Researcher: The target is the Fe-S metabolism associated domain-containing protein from Glycine subgenus Soja: MFYLITMTNNALLTTSSFSSAKFSLFRKPNTFTINSNILCSESKLAHKLTSLTSEFTSLTQPIDRVKRLLHYASLLPHFADNERIPANRVGGCASQVWVVAEVDERRRMRFRADSDSEISKGFCWCLVWILDGAKPEEVLSVHRDDLANINVGLGMSLKAHSRTNTWHNVLFSMQTAAKGFLL

The starting nanobody, numbered sequentially along its chain, is: QVQLVESGGGSVQAGGSLRLSCAASGRSISLYFVAWFRQAPGKERENVAVINPGGGTTYYAESVKGRFTISRDNAKNTVYLQMNSLKPEDTAVYYCAAYRYYSNNYPSPEVYSYWGQGTQVTVSS

All structures and binding outcomes here are computer predictions, not measurements.

What's the predicted outcome of G54->T in the binder's CDR2? The glycine only grazes target L183.

Modeller: A large reduction, with no reliable pose. Threonine branches right beside the backbone, which this loop may not accommodate.

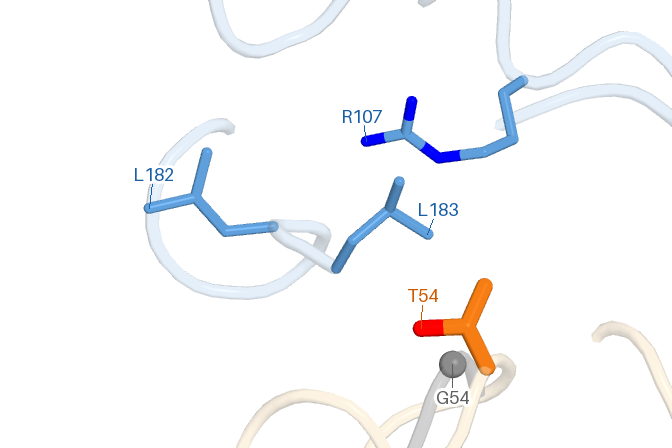
Binder change G54->T near target R107, L182 and L183, with the old side chain gray, the new one orange and target residues blue. These views use one predicted model apiece and draw its polar contacts as dashes; the text counts only contacts that most of the models share.

Researcher: Tell me whether F33->Y in CDR1 leaves predicted binding better or worse. The phenylalanine rests against target G180 and F181.

Modeller: Much worse, and the model cannot place the binder confidently. The added hydroxyl may crowd a snug, nonpolar contact with that helix.

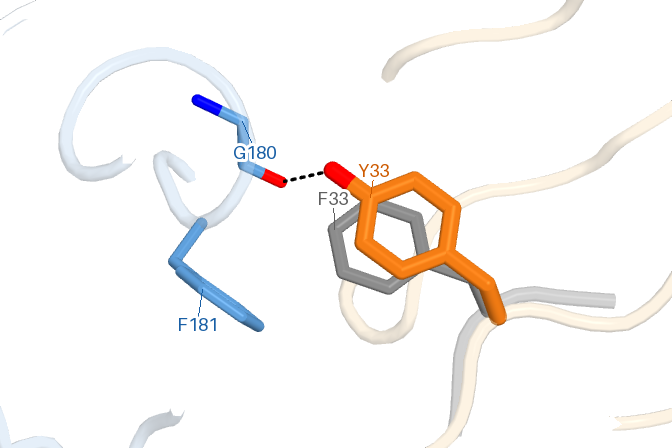
Binder change F33->Y beside target G180 and F181.

Researcher: Does Y102->R in CDR3 damage the interface? The tyrosine makes a backbone-to-backbone hydrogen bond with target A101 and lies against T176, A177, G180 and F181.

Modeller: Yes, binding likely suffers badly, and no convincing pose emerges. A flexible, charged side chain is probably a poor substitute for a ring on this largely nonpolar helix face.

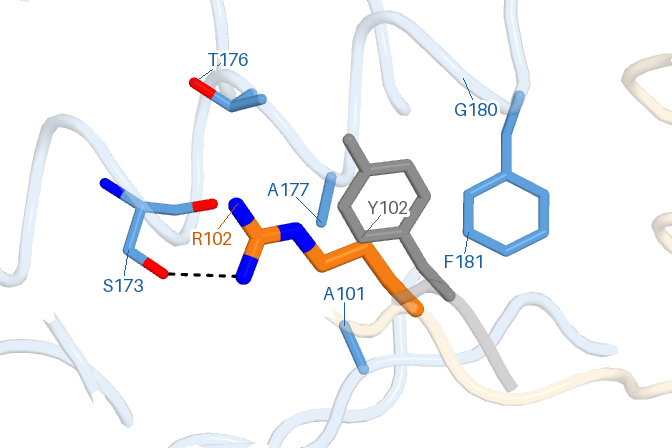
Binder change Y102->R beside target A101, S173, T176, A177, G180 and F181.

Researcher: What comes of R100->Y in CDR3? The arginine packs and forms a salt bridge with target E102, and hydrogen-bonds to V103's backbone.

Modeller: A steep predicted drop, again without a trustworthy pose. A stiff, neutral ring probably suits this acidic stretch less than a flexible, positive chain.

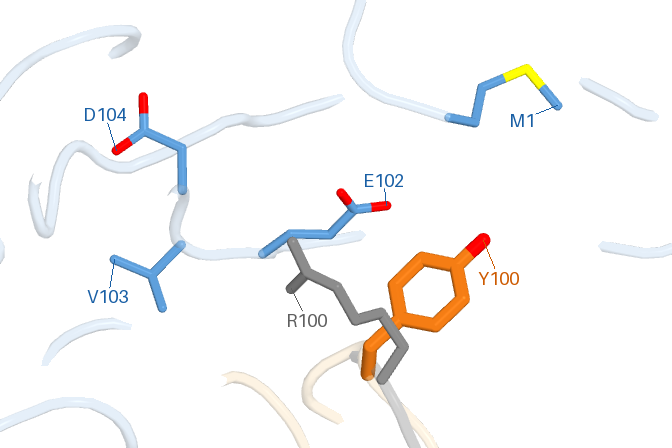
Binder change R100->Y with target M1, E102, V103 and D104.

Researcher: Is Y101->S in CDR3 better or worse? The tyrosine leans on target V100 and E102.

Modeller: Better, by prediction, so it becomes the current lead. Serine sits against target E102 and hydrogen-bonds to it. Removing the bulky ring may let the loop settle against the strand.

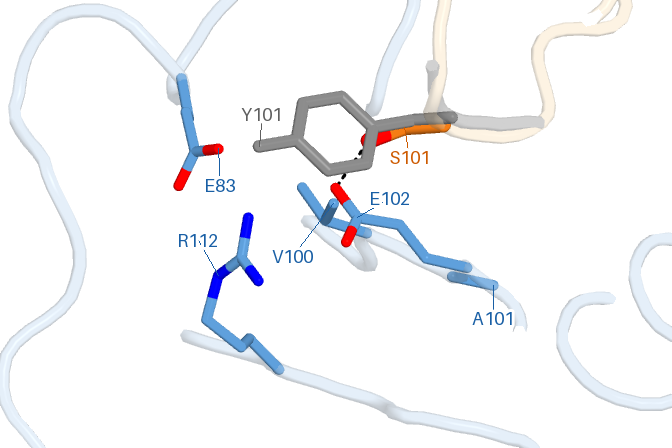
Binder change Y101->S with target E83, V100, A101, E102 and R112.

Researcher: Does S101->G hurt, given that serine's contact with target E102?

Modeller: Yes, binding likely suffers, so serine stays. Glycine only brushes target A101, E102 and F181. It gives up the hydrogen bond and may leave the loop too flexible.

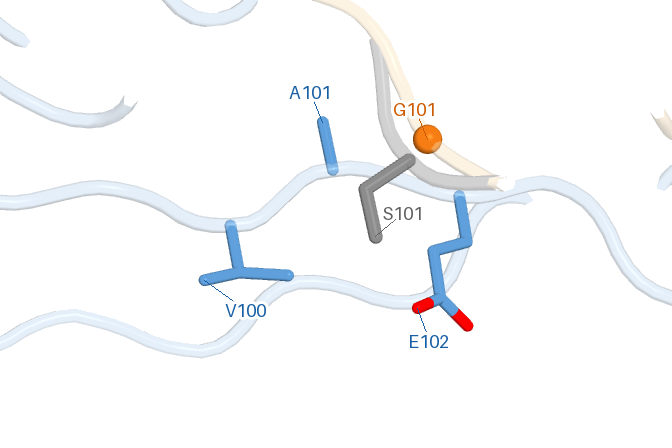
Binder change S101->G beside target V100, A101 and E102.

Researcher: What's the outcome of T57->R in CDR2? The threonine has no consistent target contact.

Modeller: A predicted improvement, and it joins the current lead. Arginine packs against target L182, so its length probably extends the interface to a spot threonine cannot reach.

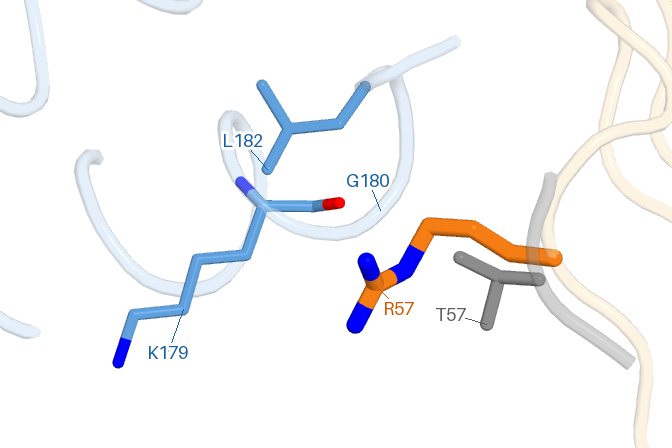
Binder change T57->R near target K179, G180 and L182.

Researcher: Tell me how Y102->W compares with the current lead. The tyrosine still bonds to target A101's backbone and covers T176, A177, G180 and F181.

Modeller: Predicted binding looks about equal, so tyrosine stays. Tryptophan keeps all those contacts, suggesting that either aromatic ring can cover this patch.

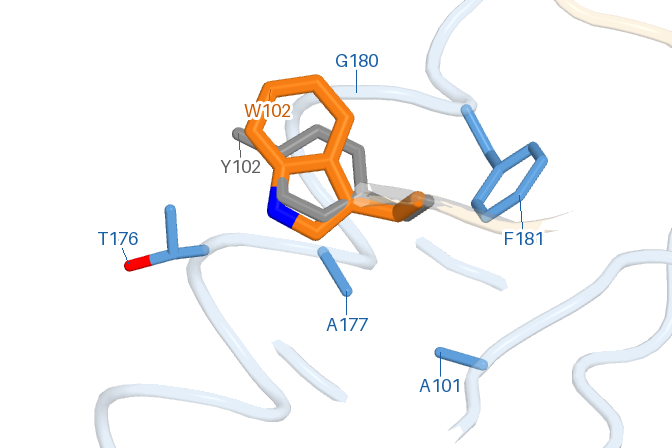
Binder change Y102->W beside target A101, T176, A177, G180 and F181.

Researcher: Would Y99->R in CDR3 harm the interface? That tyrosine makes no lasting target contact.

Modeller: No, it likely benefits binding, and it is carried forward. Arginine hydrogen-bonds to target N88, while binder S101 loses its bond to target E102. The new anchor on another helix may outweigh that loss.

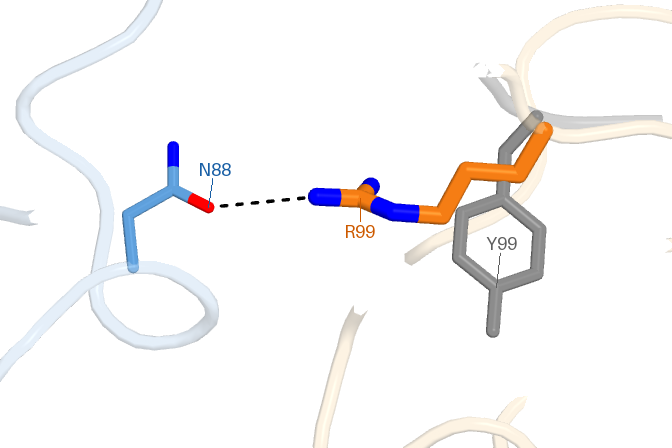
Binder change Y99->R beside target N88.

Researcher: With R99 in place, what does Y102->W do? Tyrosine's contacts with target A101 and the helix from T176 to F181 are unchanged.

Modeller: No meaningful predicted shift, so tyrosine remains. Tryptophan preserves those contacts, and binder S103 gains a hydrogen bond to target A87's backbone, without an evident payoff.

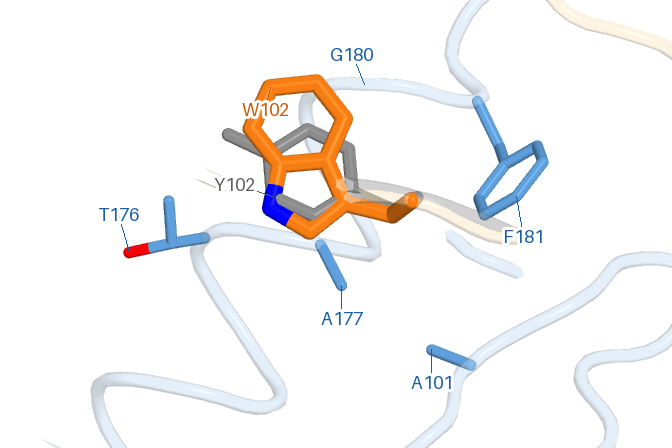
Binder change Y102->W in the R99 design, beside target A101, T176, A177, G180 and F181.

Researcher: Does L31->D in CDR1 leave binding better or worse? The leucine nestles against target D104 and E105.

Modeller: Far worse, as modelled, so leucine stays. Aspartate contacts target V103 instead. Its negative charge is probably repelled by the two acidic residues.

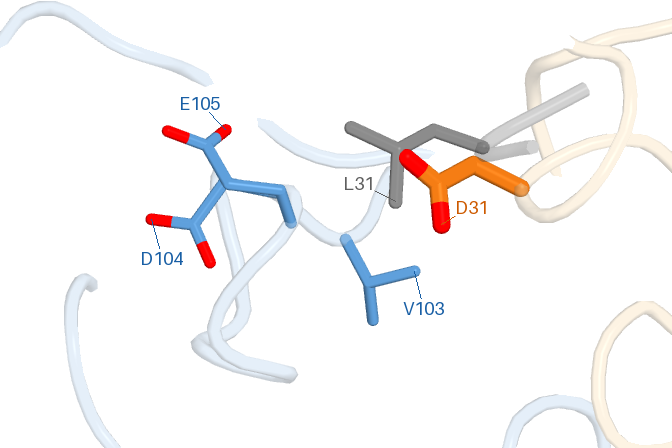
Binder change L31->D beside target V103, D104 and E105.

Researcher: Is R100->K damaging? The arginine still has its salt bridge to target E102 and its bond to V103's backbone.

Modeller: No, binding likely holds, though the current lead keeps arginine. Lysine packs against target E102 without either bond. Set beside the tyrosine result, this suggests that a flexible, positive chain matters more than those exact bonds.

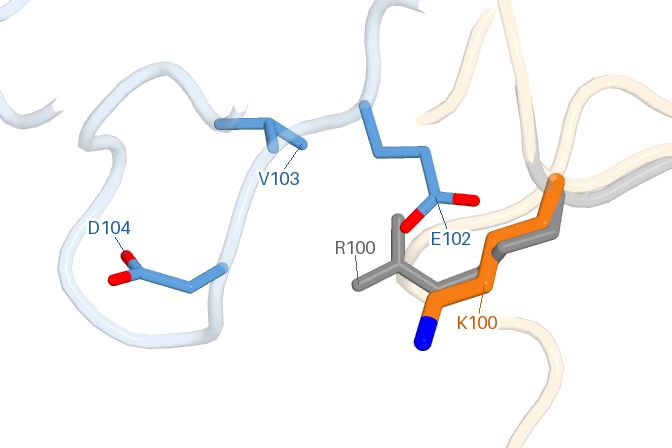
Binder change R100->K beside target E102, V103 and D104.

Researcher: What results from S101->I? The serine now only skims target V100, A101 and E102.

Modeller: A predicted reduction, so it is dropped. Isoleucine packs against target V100, but binder R99 loses its bond to target N88. The extra bulk may nudge the loop out of place.

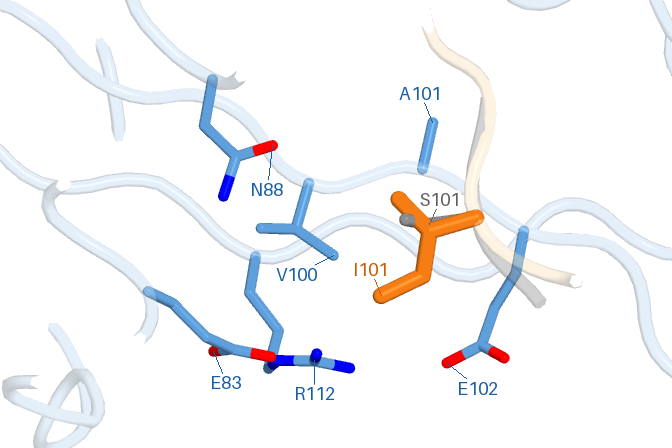
Binder change S101->I with target E83, N88, V100, A101, E102 and R112.

Researcher: Tell me whether S101->Y is better or worse, swapping that lightly touching serine for the original residue.

Modeller: Much worse in the prediction, and serine stays. Tyrosine regains its contacts with target V100 and E102, which alone don't explain the drop. The variants together suggest that this spot suits a small side chain.

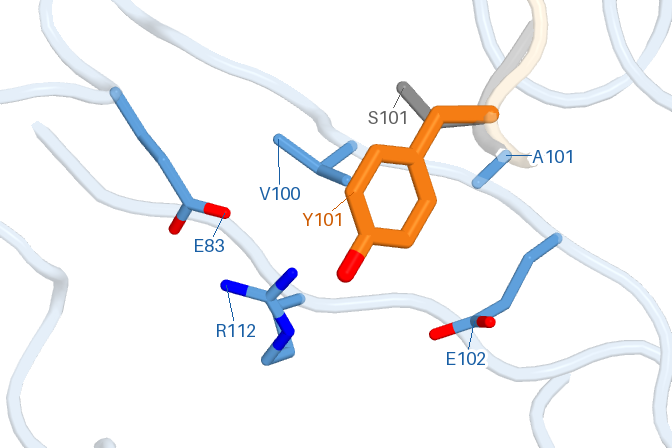
Binder change S101->Y with target E83, V100, A101, E102 and R112.

Researcher: Does G54->L weaken the interface? The glycine still just grazes target L183.

Modeller: No, binding likely holds, but without a gain glycine stays. Leucine contacts target R107, and binder P53 gains contact with target V103. Size alone therefore cannot explain the threonine result; branching beside the backbone may.

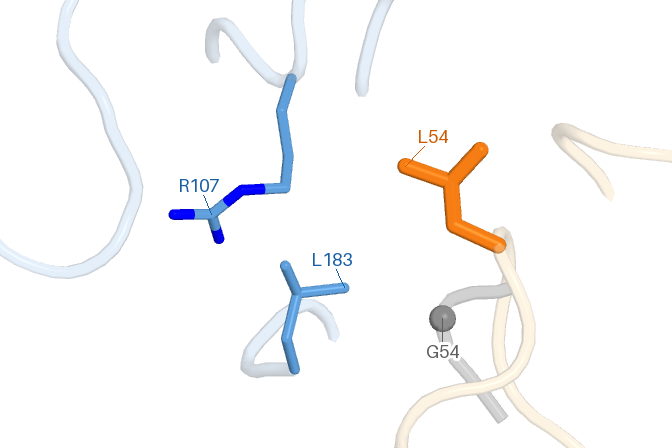
Binder change G54->L near target R107 and L183.

Researcher: Which design is best overall?

Modeller: The one carrying T57->R, Y99->R and Y101->S, predicted to bind far better than the start, with a confident interface: QVQLVESGGGSVQAGGSLRLSCAASGRSISLYFVAWFRQAPGKERENVAVINPGGGRTYYAESVKGRFTISRDNAKNTVYLQMNSLKPEDTAVYYCAARRSYSNNYPSPEVYSYWGQGTQVTVSS

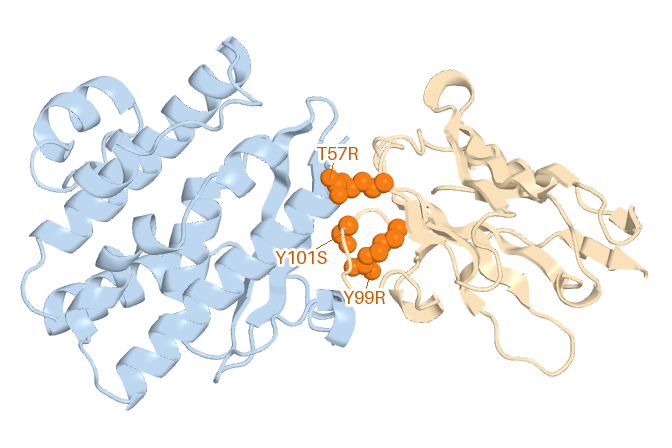
The final complex, with the target pale blue, the binder pale orange and side chains that differ from the start as orange spheres.

Researcher: What does this target want from a binder?

Modeller: The predictions favor aromatic cover for the target helix around G180 and F181: phenylalanine at binder position 33, and tyrosine or tryptophan at 102, whose backbone pairs with target A101. Binder P53 also rests on target F181, and binder N52 hydrogen-bonds to the backbone of target G180 and L182, though neither is varied here.

Along the target's acidic stretch from E102 to E105, they favor arginine or lysine at binder 100, a small serine at 101 and leucine at 31. Arginines at binder 57 and 99 extend the interface to target L182 and N88, while binder V111 touches target A87.

On the binder, they argue against aspartate at 31, tyrosine at 33 or 100, threonine at 54, arginine at 102, and either glycine or bulk at 101.